Student: The target is the bacterial UPF0145 protein AYO38_00315: MTVTTTGGIEGRTVSGYLGIVAGETILGVNVFKDITAGFRNIVGGRSGKYEEELRKGRDTAILELQQRAEELGAHAVVGVKIDYETVGGQMLMVTACGTAVTLS

The starting design is a 77-residue minibinder: GNPPLDPNGKLTPAQMAAKAARLSREFRRDAPKVRDEVVAEVNALGLGGEEAKELFKQELKARIEAKPPVYMARLNQ

Predicted complex (target, then binder):
Amino acid sequence: MTVTTTGGIEGRTVSGYLGIVAGETILGVNVFKDITAGFRNIVGGRSGKYEEELRKGRDTAILELQQRAEELGAHAVVGVKIDYETVGGQMLMVTACGTAVTLS
Amino acid sequence: GNPPLDPNGKLTPAQMAAKAARLSREFRRDAPKVRDEVVAEVNALGLGGEEAKELFKQELKARIEAKPPVYMARLNQ
């Protein structure tokens, strides 16, 4: 199943719109603190560790989004947006949300 | 005016970390069900895709934080 940030699939026609589908991951306070500090590369030898946790969270959110789209019988998900939101003041929520479509 | 004060804010660093870990587990446990509920409710509103995605994000955050639903505020206007 194709999942894309673009509004369509090259060479294919959207034949139906099934609504939005989404996935999420909530990362704990330690990841949140290290992300806000890590943009300065201030901790030697550790910068990739928190990027990996962010990638895992994003990948999990995208996987959940795909699973929901498959349950709807979608052929693709278009217009996918990845967002990062503070929740509870101390945690980071990663969301993936897109439009599930059928292709002809 | 002055809000009521908590005269005994006495959480140690260890107690604060334990509270944060507990809240993180509760949010992670609850979030998938809440996400699916919000998706279904947003899809029922018949919005365009960009507006639907934005409302989904706002509503999911509000419910996870136990805030009043954003869409109920719109319906009451």
């Amino acid at each position: 199943m194709t999942v894309t940030t673009t509004g369509g699939i090259e060479g294919r026609t959207v034949s139906g719109y099934l609504g939005i589908v989404a996935g999420e991951t909530i990362l704990g306070v330690n990841v949140f603190k290290d992300i806000t500090a890590g943009f300065r590369n201030i901790v030697g030898g550790r910068s990739g560790k928190y990027e990996e946790e962010l990638r895992k969270g994003r990948d999990t959110a995208i996987l959940e989004l795909q699973q929901r789209a498959e349950e709807l019988g979608a052929h693709a998900v278009v217009g996918v947006k990845i967002d990062y939101e503070t929740v509870g003041g101390q945690m980071l929520m990663v969301t993936a949300c897109g439009t599930a479509v059928t292709l002809s | 005016g002055n809000p009521p004060l908590d005269p005994n804010g006495k959480l140690t660093p260890a107690q604060m970390a334990a509270k944060a870990a507990r809240l993180s587990r509760e949010f992670r446990r609850d979030a998938p069900k809440v996400r699916d509920e919000v998706v279904a409710e947003v899809n029922a509103l018949g919005l365009g895709g960009e507006e639907a995605k934005e409302l989904f994000k706002q509503e999911l955050k509000a419910r996870i934080e136990a805030k009043p639903p954003v869409y109920m505020a719109r319906l009451n206007q």

Where does it sit?

Tutor: Two binder helices lie across the target's strands, meeting nonpolar target residues such as Ile20, Val87 and Met93, and charged ones such as Glu64 and Glu85. Every structure and outcome here comes from prediction rather than measurement.

Student: Does combining Ala20 to Pro, Arg35 to Lys, Val42 to Ile and Leu60 to Met in the binder bring stronger binding?

Tutor: No, predicted binding matches the start, which remains the running best. Pro20 and Ile42 keep their predecessors' partners. Lys35 retains the salt bridge to target Glu64 but loses the one to Glu24, which Met60 now touches. Binder Phe56 also slips off target Ile20.

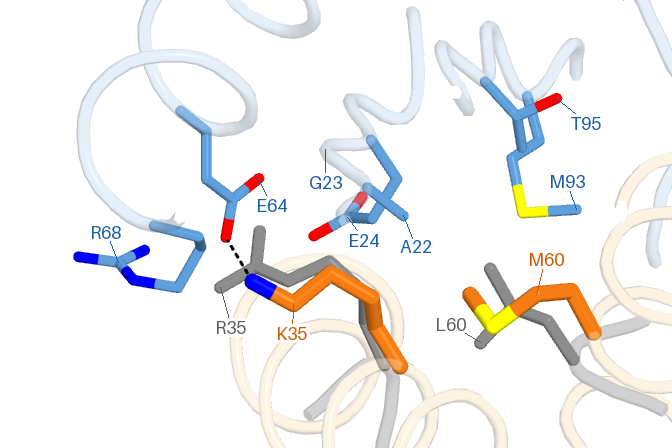
Arg35 to Lys and Leu60 to Met, with old side chains gray, new ones orange, and target residues including Glu24, Glu64 and Met93 blue. Throughout, dashed lines are the polar contacts of just the one model drawn; the discussion ignores those that don't recur across predictions.

Student: With Lys61 to Arg, would the binder hold on more firmly?

Tutor: No, about as firmly in the prediction. Lysine hydrogen-bonds to the backbone of target Thr86, while arginine only grazes that stretch, so the bond seems dispensable.

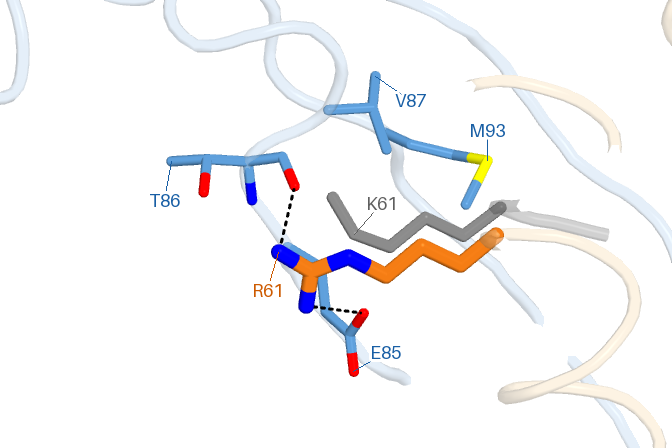
Lys61 to Arg beside target Glu85, Thr86 and Val87.

Student: If we change Phe56 to Lys, do we lose affinity?

Tutor: Yes, predicted affinity falls sharply. The ring rests on target Ile20, Ala22, Thr95 and Cys97, and with lysine the binder cannot be placed reliably. Burying a charge on this largely nonpolar patch is probably costly.

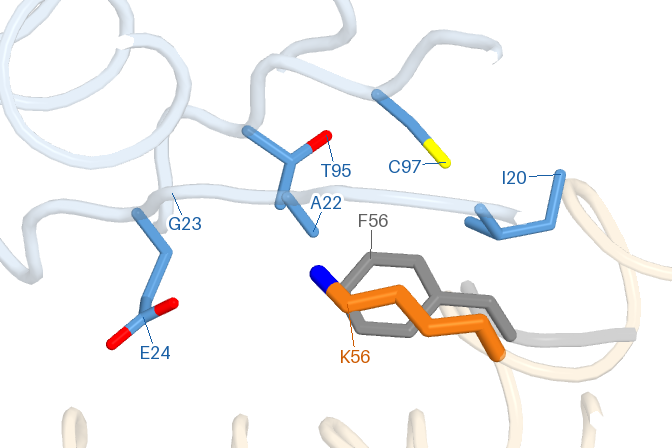
Phe56 to Lys with target Ile20, Ala22, Thr95 and Cys97.

Student: Is Ser24 to Ala better, worse or equivalent?

Tutor: Equivalent, as modelled. Serine only brushes target Gly28 and Met91, and alanine still brushes Met91, so the hydroxyl appears to add little here.

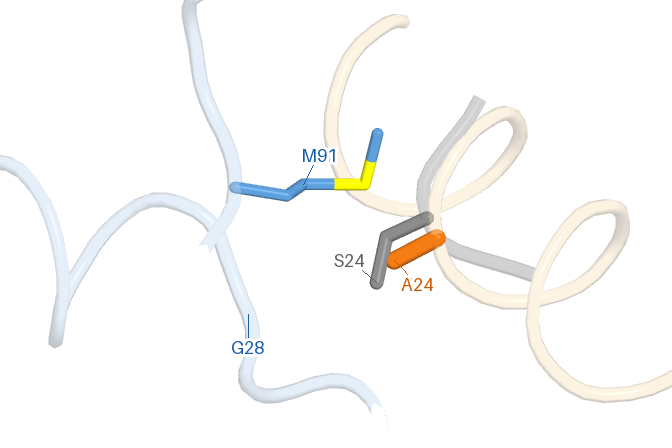
Ser24 to Ala near target Gly28 and Met91.

Student: Does Pro68 to Ala bind more strongly than the running best?

Tutor: Yes, stronger binding is predicted, and this becomes the running best. Proline has no lasting target contact, and alanine merely skims target Gly88. Elsewhere, binder Leu23 meets target Met91, and binder Lys61 trades its bond to target Thr86 for a salt bridge with Glu85. Proline lacks the backbone hydrogen that helices use for bonding, so replacing it may let the second helix settle better.

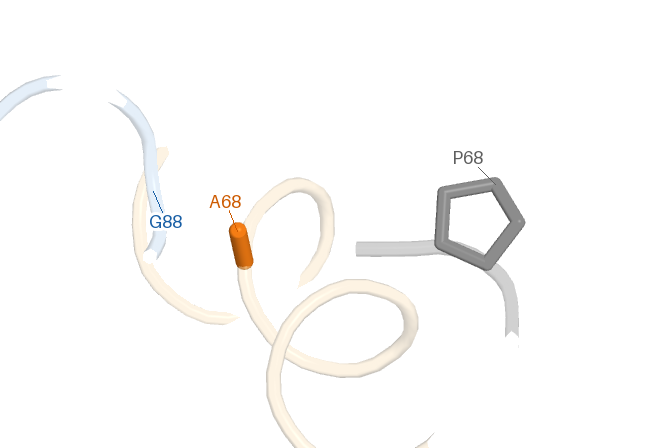
Pro68 to Ala near target Gly88, with the old binder laid onto the new pose.

Student: Would Ser24 to Val, Ala31 to Ile, Val39 to Trp and Lys53 to Ser together give a firmer hold?

Tutor: No, the predicted hold is far weaker. Lys53 hydrogen-bonds to the backbone of target Gly79 and lies against Cys97 and Gly98, whereas the short serine hardly reaches the surface. Ile31 and Trp39 keep the same target partners, Glu24 and Ile20, and Val24 stays marginal. The first helix also loses contacts with target Ala22, Val29 and Met91. Losing the lysine may matter, but no mutation is isolated.

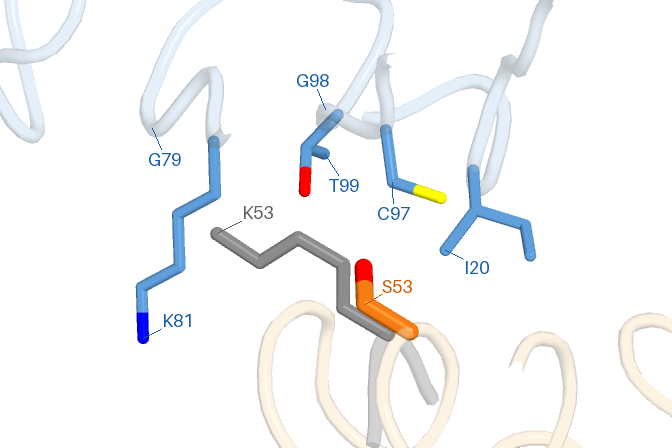
Lys53 to Ser with target Gly79, Cys97 and Gly98.

Student: With Ala68 in place, does Lys61 to Arg cost affinity?

Tutor: No, predicted affinity is kept. Arginine preserves the salt bridge to target Glu85 and adds a hydrogen bond to the Thr86 backbone. Either positive side chain seems to serve, and the running best keeps lysine.

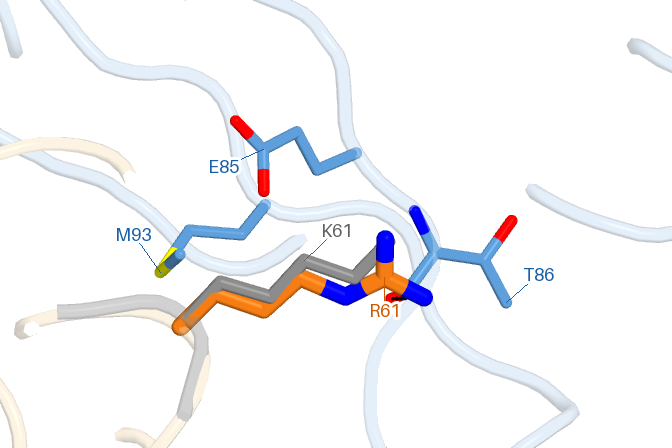
Lys61 to Arg beside target Glu85, Thr86 and Met93.

Student: How does a design with Phe27 to Leu, Val42 to Trp, Gly49 to Gln and Phe56 to Met compare?

Tutor: It is predicted to be a far worse binder. Trp42 loses valine's contact with target Ile20, and Met56 keeps target Ile20 and Cys97 but misses Ala22. Binder Val39 and Leu60 lose their packing, and binder Asp36 its salt bridge to target Arg68. Leu27 retains its partners, and Gln49 gains a hydrogen bond to target Thr99. Poorer nonpolar fit is a plausible cause, though no single mutation can be blamed.

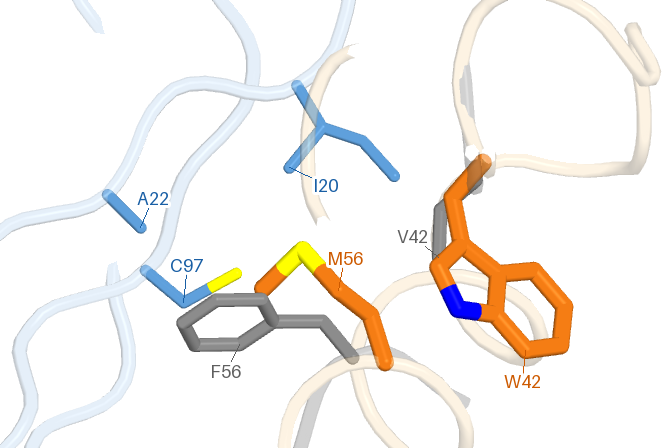
Phe56 to Met and Val42 to Trp with target Ile20, Ala22 and Cys97.

Student: Does Met72 to Lys strengthen binding?

Tutor: No, computed binding matches the running best, so methionine stays. It has no stable target contact, while lysine hydrogen-bonds to the backbone of target Gly88. Such a bond may do little more than replace one with water.

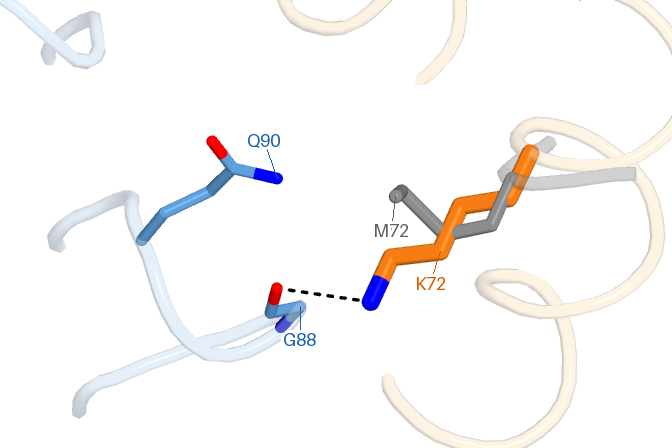
Met72 to Lys near target Gly88 and Gln90.

Student: Would the binder hold more firmly with Pro32 to Arg, Lys61 to Arg, Val70 to Glu and Met72 to Lys?

Tutor: Yes, more firmly by prediction, and all four enter the running best. Arg61 keeps the salt bridge to target Glu85 and adds a bond to the Thr86 backbone, while Lys72 reaches target Gly88. Yet neither helps alone. Arg32 only grazes target Glu24 and Glu64, and position 70 has no lasting contact before or after.

The first helix's contacts shift too: binder Ser24 and Phe27 now meet target Val29, which binder Ala20 leaves for target Phe32, while binder Leu23 and Ala31 lose their packing. Removing another helical proline may help, but the gain belongs to the combination.

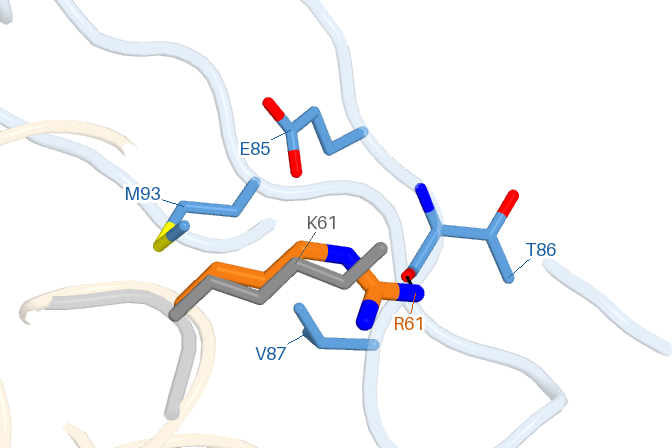
Lys61 to Arg with target Glu85, Thr86, Val87 and Met93.

Student: If we change Ala17 to Leu, does affinity drop?

Tutor: No, it is expected to hold, without a gain worth keeping. Alanine makes no steady contact, and leucine only brushes target Lys33. Target Phe32 exchanges binder Ala20 for Phe27 and Tyr71.

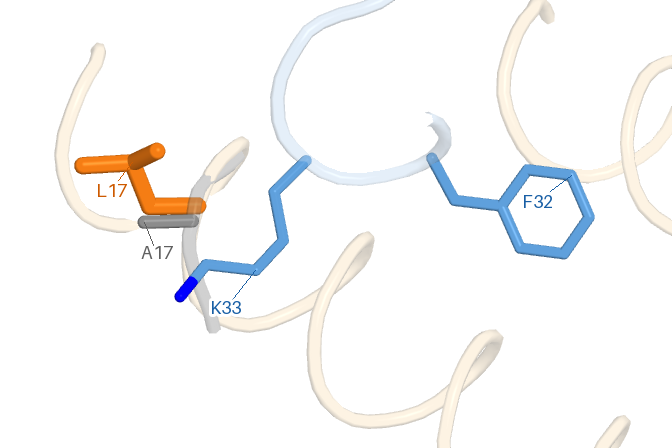
Ala17 to Leu near target Phe32 and Lys33.

Student: And Glu65 to Arg: better, worse or equivalent?

Tutor: Equivalent in the prediction, so glutamate stays. Both lie against target Val87, and the hydrogen bond moves from the backbone of target Gly88 to that of Thr86, which binder Arg61 releases. The sign of the charge seems unimportant here.

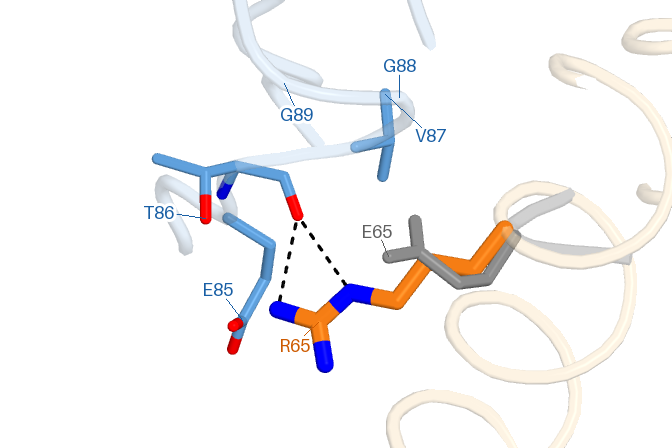
Glu65 to Arg beside target Thr86, Val87 and Gly88.

Student: Does Arg28 to Ile bring stronger binding?

Tutor: No, modelled binding matches the running best, which stands. Either side chain rests on target Val29, suggesting that arginine's carbon stem does much the same job as isoleucine. Binder Arg32 gains a salt bridge to target Glu64, while binder Lys72 loses its backbone bond.

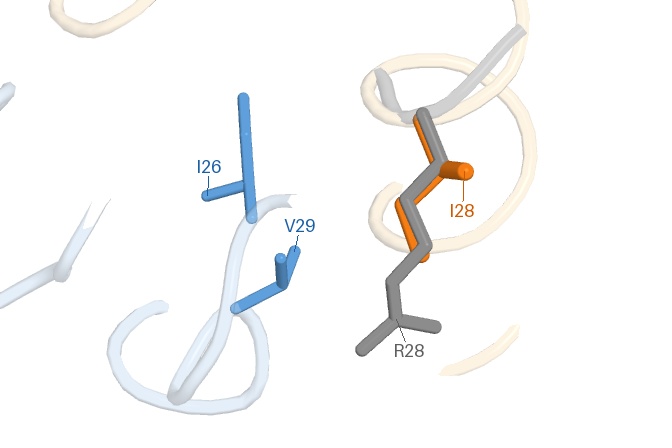
Arg28 to Ile with target Ile26 and Val29.

Student: Would Ala52 to Pro tighten the hold?

Tutor: No, the predicted hold is about the same, and alanine stays. Both residues scarcely reach target Ile20, though binder Lys57 loses its salt bridge to target Glu85. Apparently a helical proline is not costly everywhere.

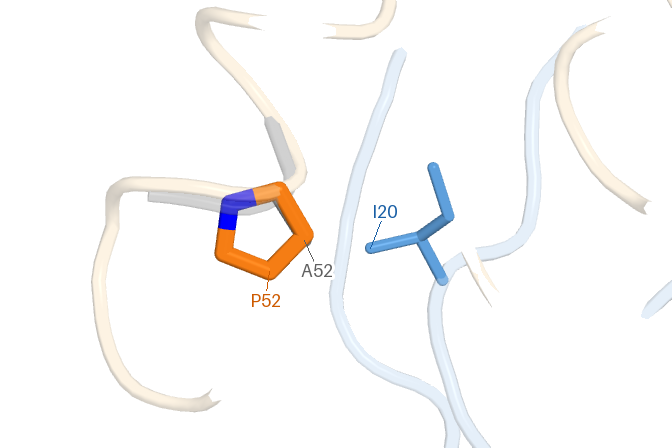
Ala52 to Pro near target Ile20.

Student: Do we lose affinity with Ile64 to Phe?

Tutor: Yes, computed affinity falls. Isoleucine sits against target Val87, and the ring reaches Glu24, Ile26 and Met93 as well. However, binder Ala20 and Arg28 come away from target Phe32 and Val29. The extra bulk may gain local contacts at the expense of the fit along that loop.

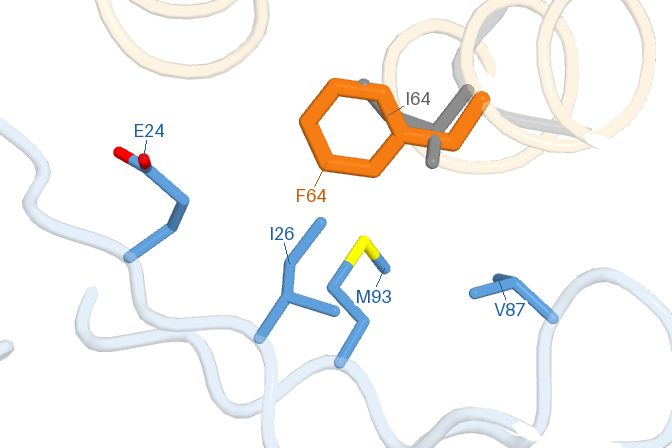
Ile64 to Phe among target Glu24, Ile26, Val87 and Met93.

Student: How do you rate Arg28 to Glu, Arg32 to Leu, Arg35 to Ala and Glu54 to Ala together?

Tutor: A worse binder by prediction, and one in a different pose. Arg35's salt bridge to target Glu64 is gone, and Ala35 lies on target Val87 and Met93. Leu32 meets target Glu85 and Met93, and position 28 leaves target Val29 to put its negative charge near Asp83. Position 54 stays out of contact. The arginines may collectively help orient the helix, but their roles are not separated.

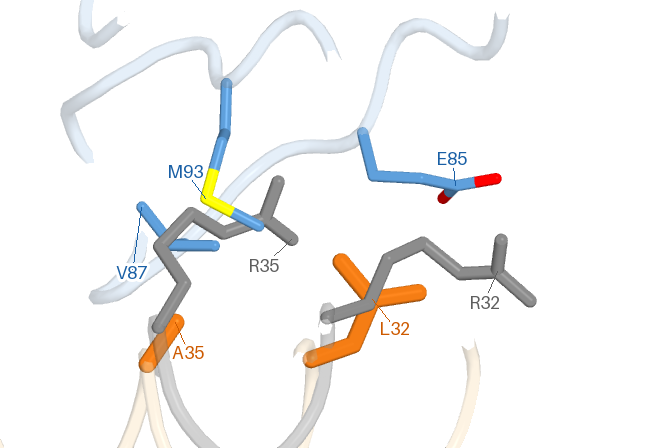
Arg35 to Ala and Arg32 to Leu near target Glu85, Val87 and Met93, with the old binder laid onto the new pose.

Student: Does Ala20 to Leu improve on the running best?

Tutor: No, predicted binding matches it, so alanine stays. Alanine touches target Phe32 and leucine touches Asn30, exchanging one loop contact for another.

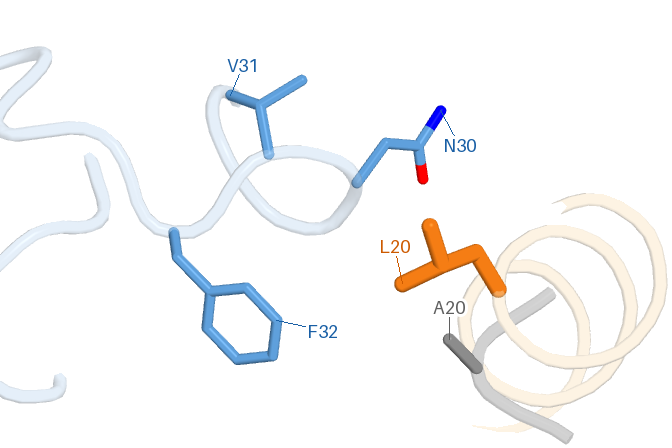
Ala20 to Leu beside target Asn30, Val31 and Phe32.

Student: Which design is best overall?

Tutor: The one carrying Pro32 to Arg, Lys61 to Arg, Pro68 to Ala, Val70 to Glu and Met72 to Lys. It is predicted to bind better than the start, with a confidently modelled interface. Its sequence is: GNPPLDPNGKLTPAQMAAKAARLSREFRRDARKVRDEVVAEVNALGLGGEEAKELFKQELRARIEAKAPEYKARLNQ

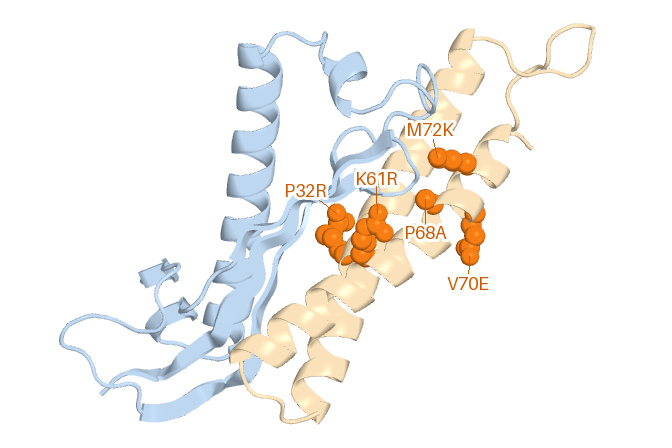
The final complex, with the target pale blue, the binder pale orange, and side chains that differ from the start as orange spheres.

Student: What does this target want from a binder?

Tutor: The predictions favor nonpolar cover for its strands: binder Phe56, Val39 and Val42 around target Ile20, Leu60 on target Met93, Ile64 on target Val87, and Phe27 on target Ile26, Val29 and Met91.

Around these, they favor polar side chains that reach a partner. Binder Arg35 pairs with target Glu64, Asp36 with target Arg68, Lys57 with target Asp83 and Glu85, and lysine or arginine at 61 with that same Glu85. Binder Asn43 and Lys53 bond to the target's backbone. Several of these roles rest on modelled contacts alone.

They also prefer alanine to proline at binder position 68, and disfavor lysine at 56 and phenylalanine at 64. More tentatively, since the mutations come in groups, they disfavor tryptophan at 39 or 42, shortening Lys53, and removing the arginines at 28, 32 and 35 together.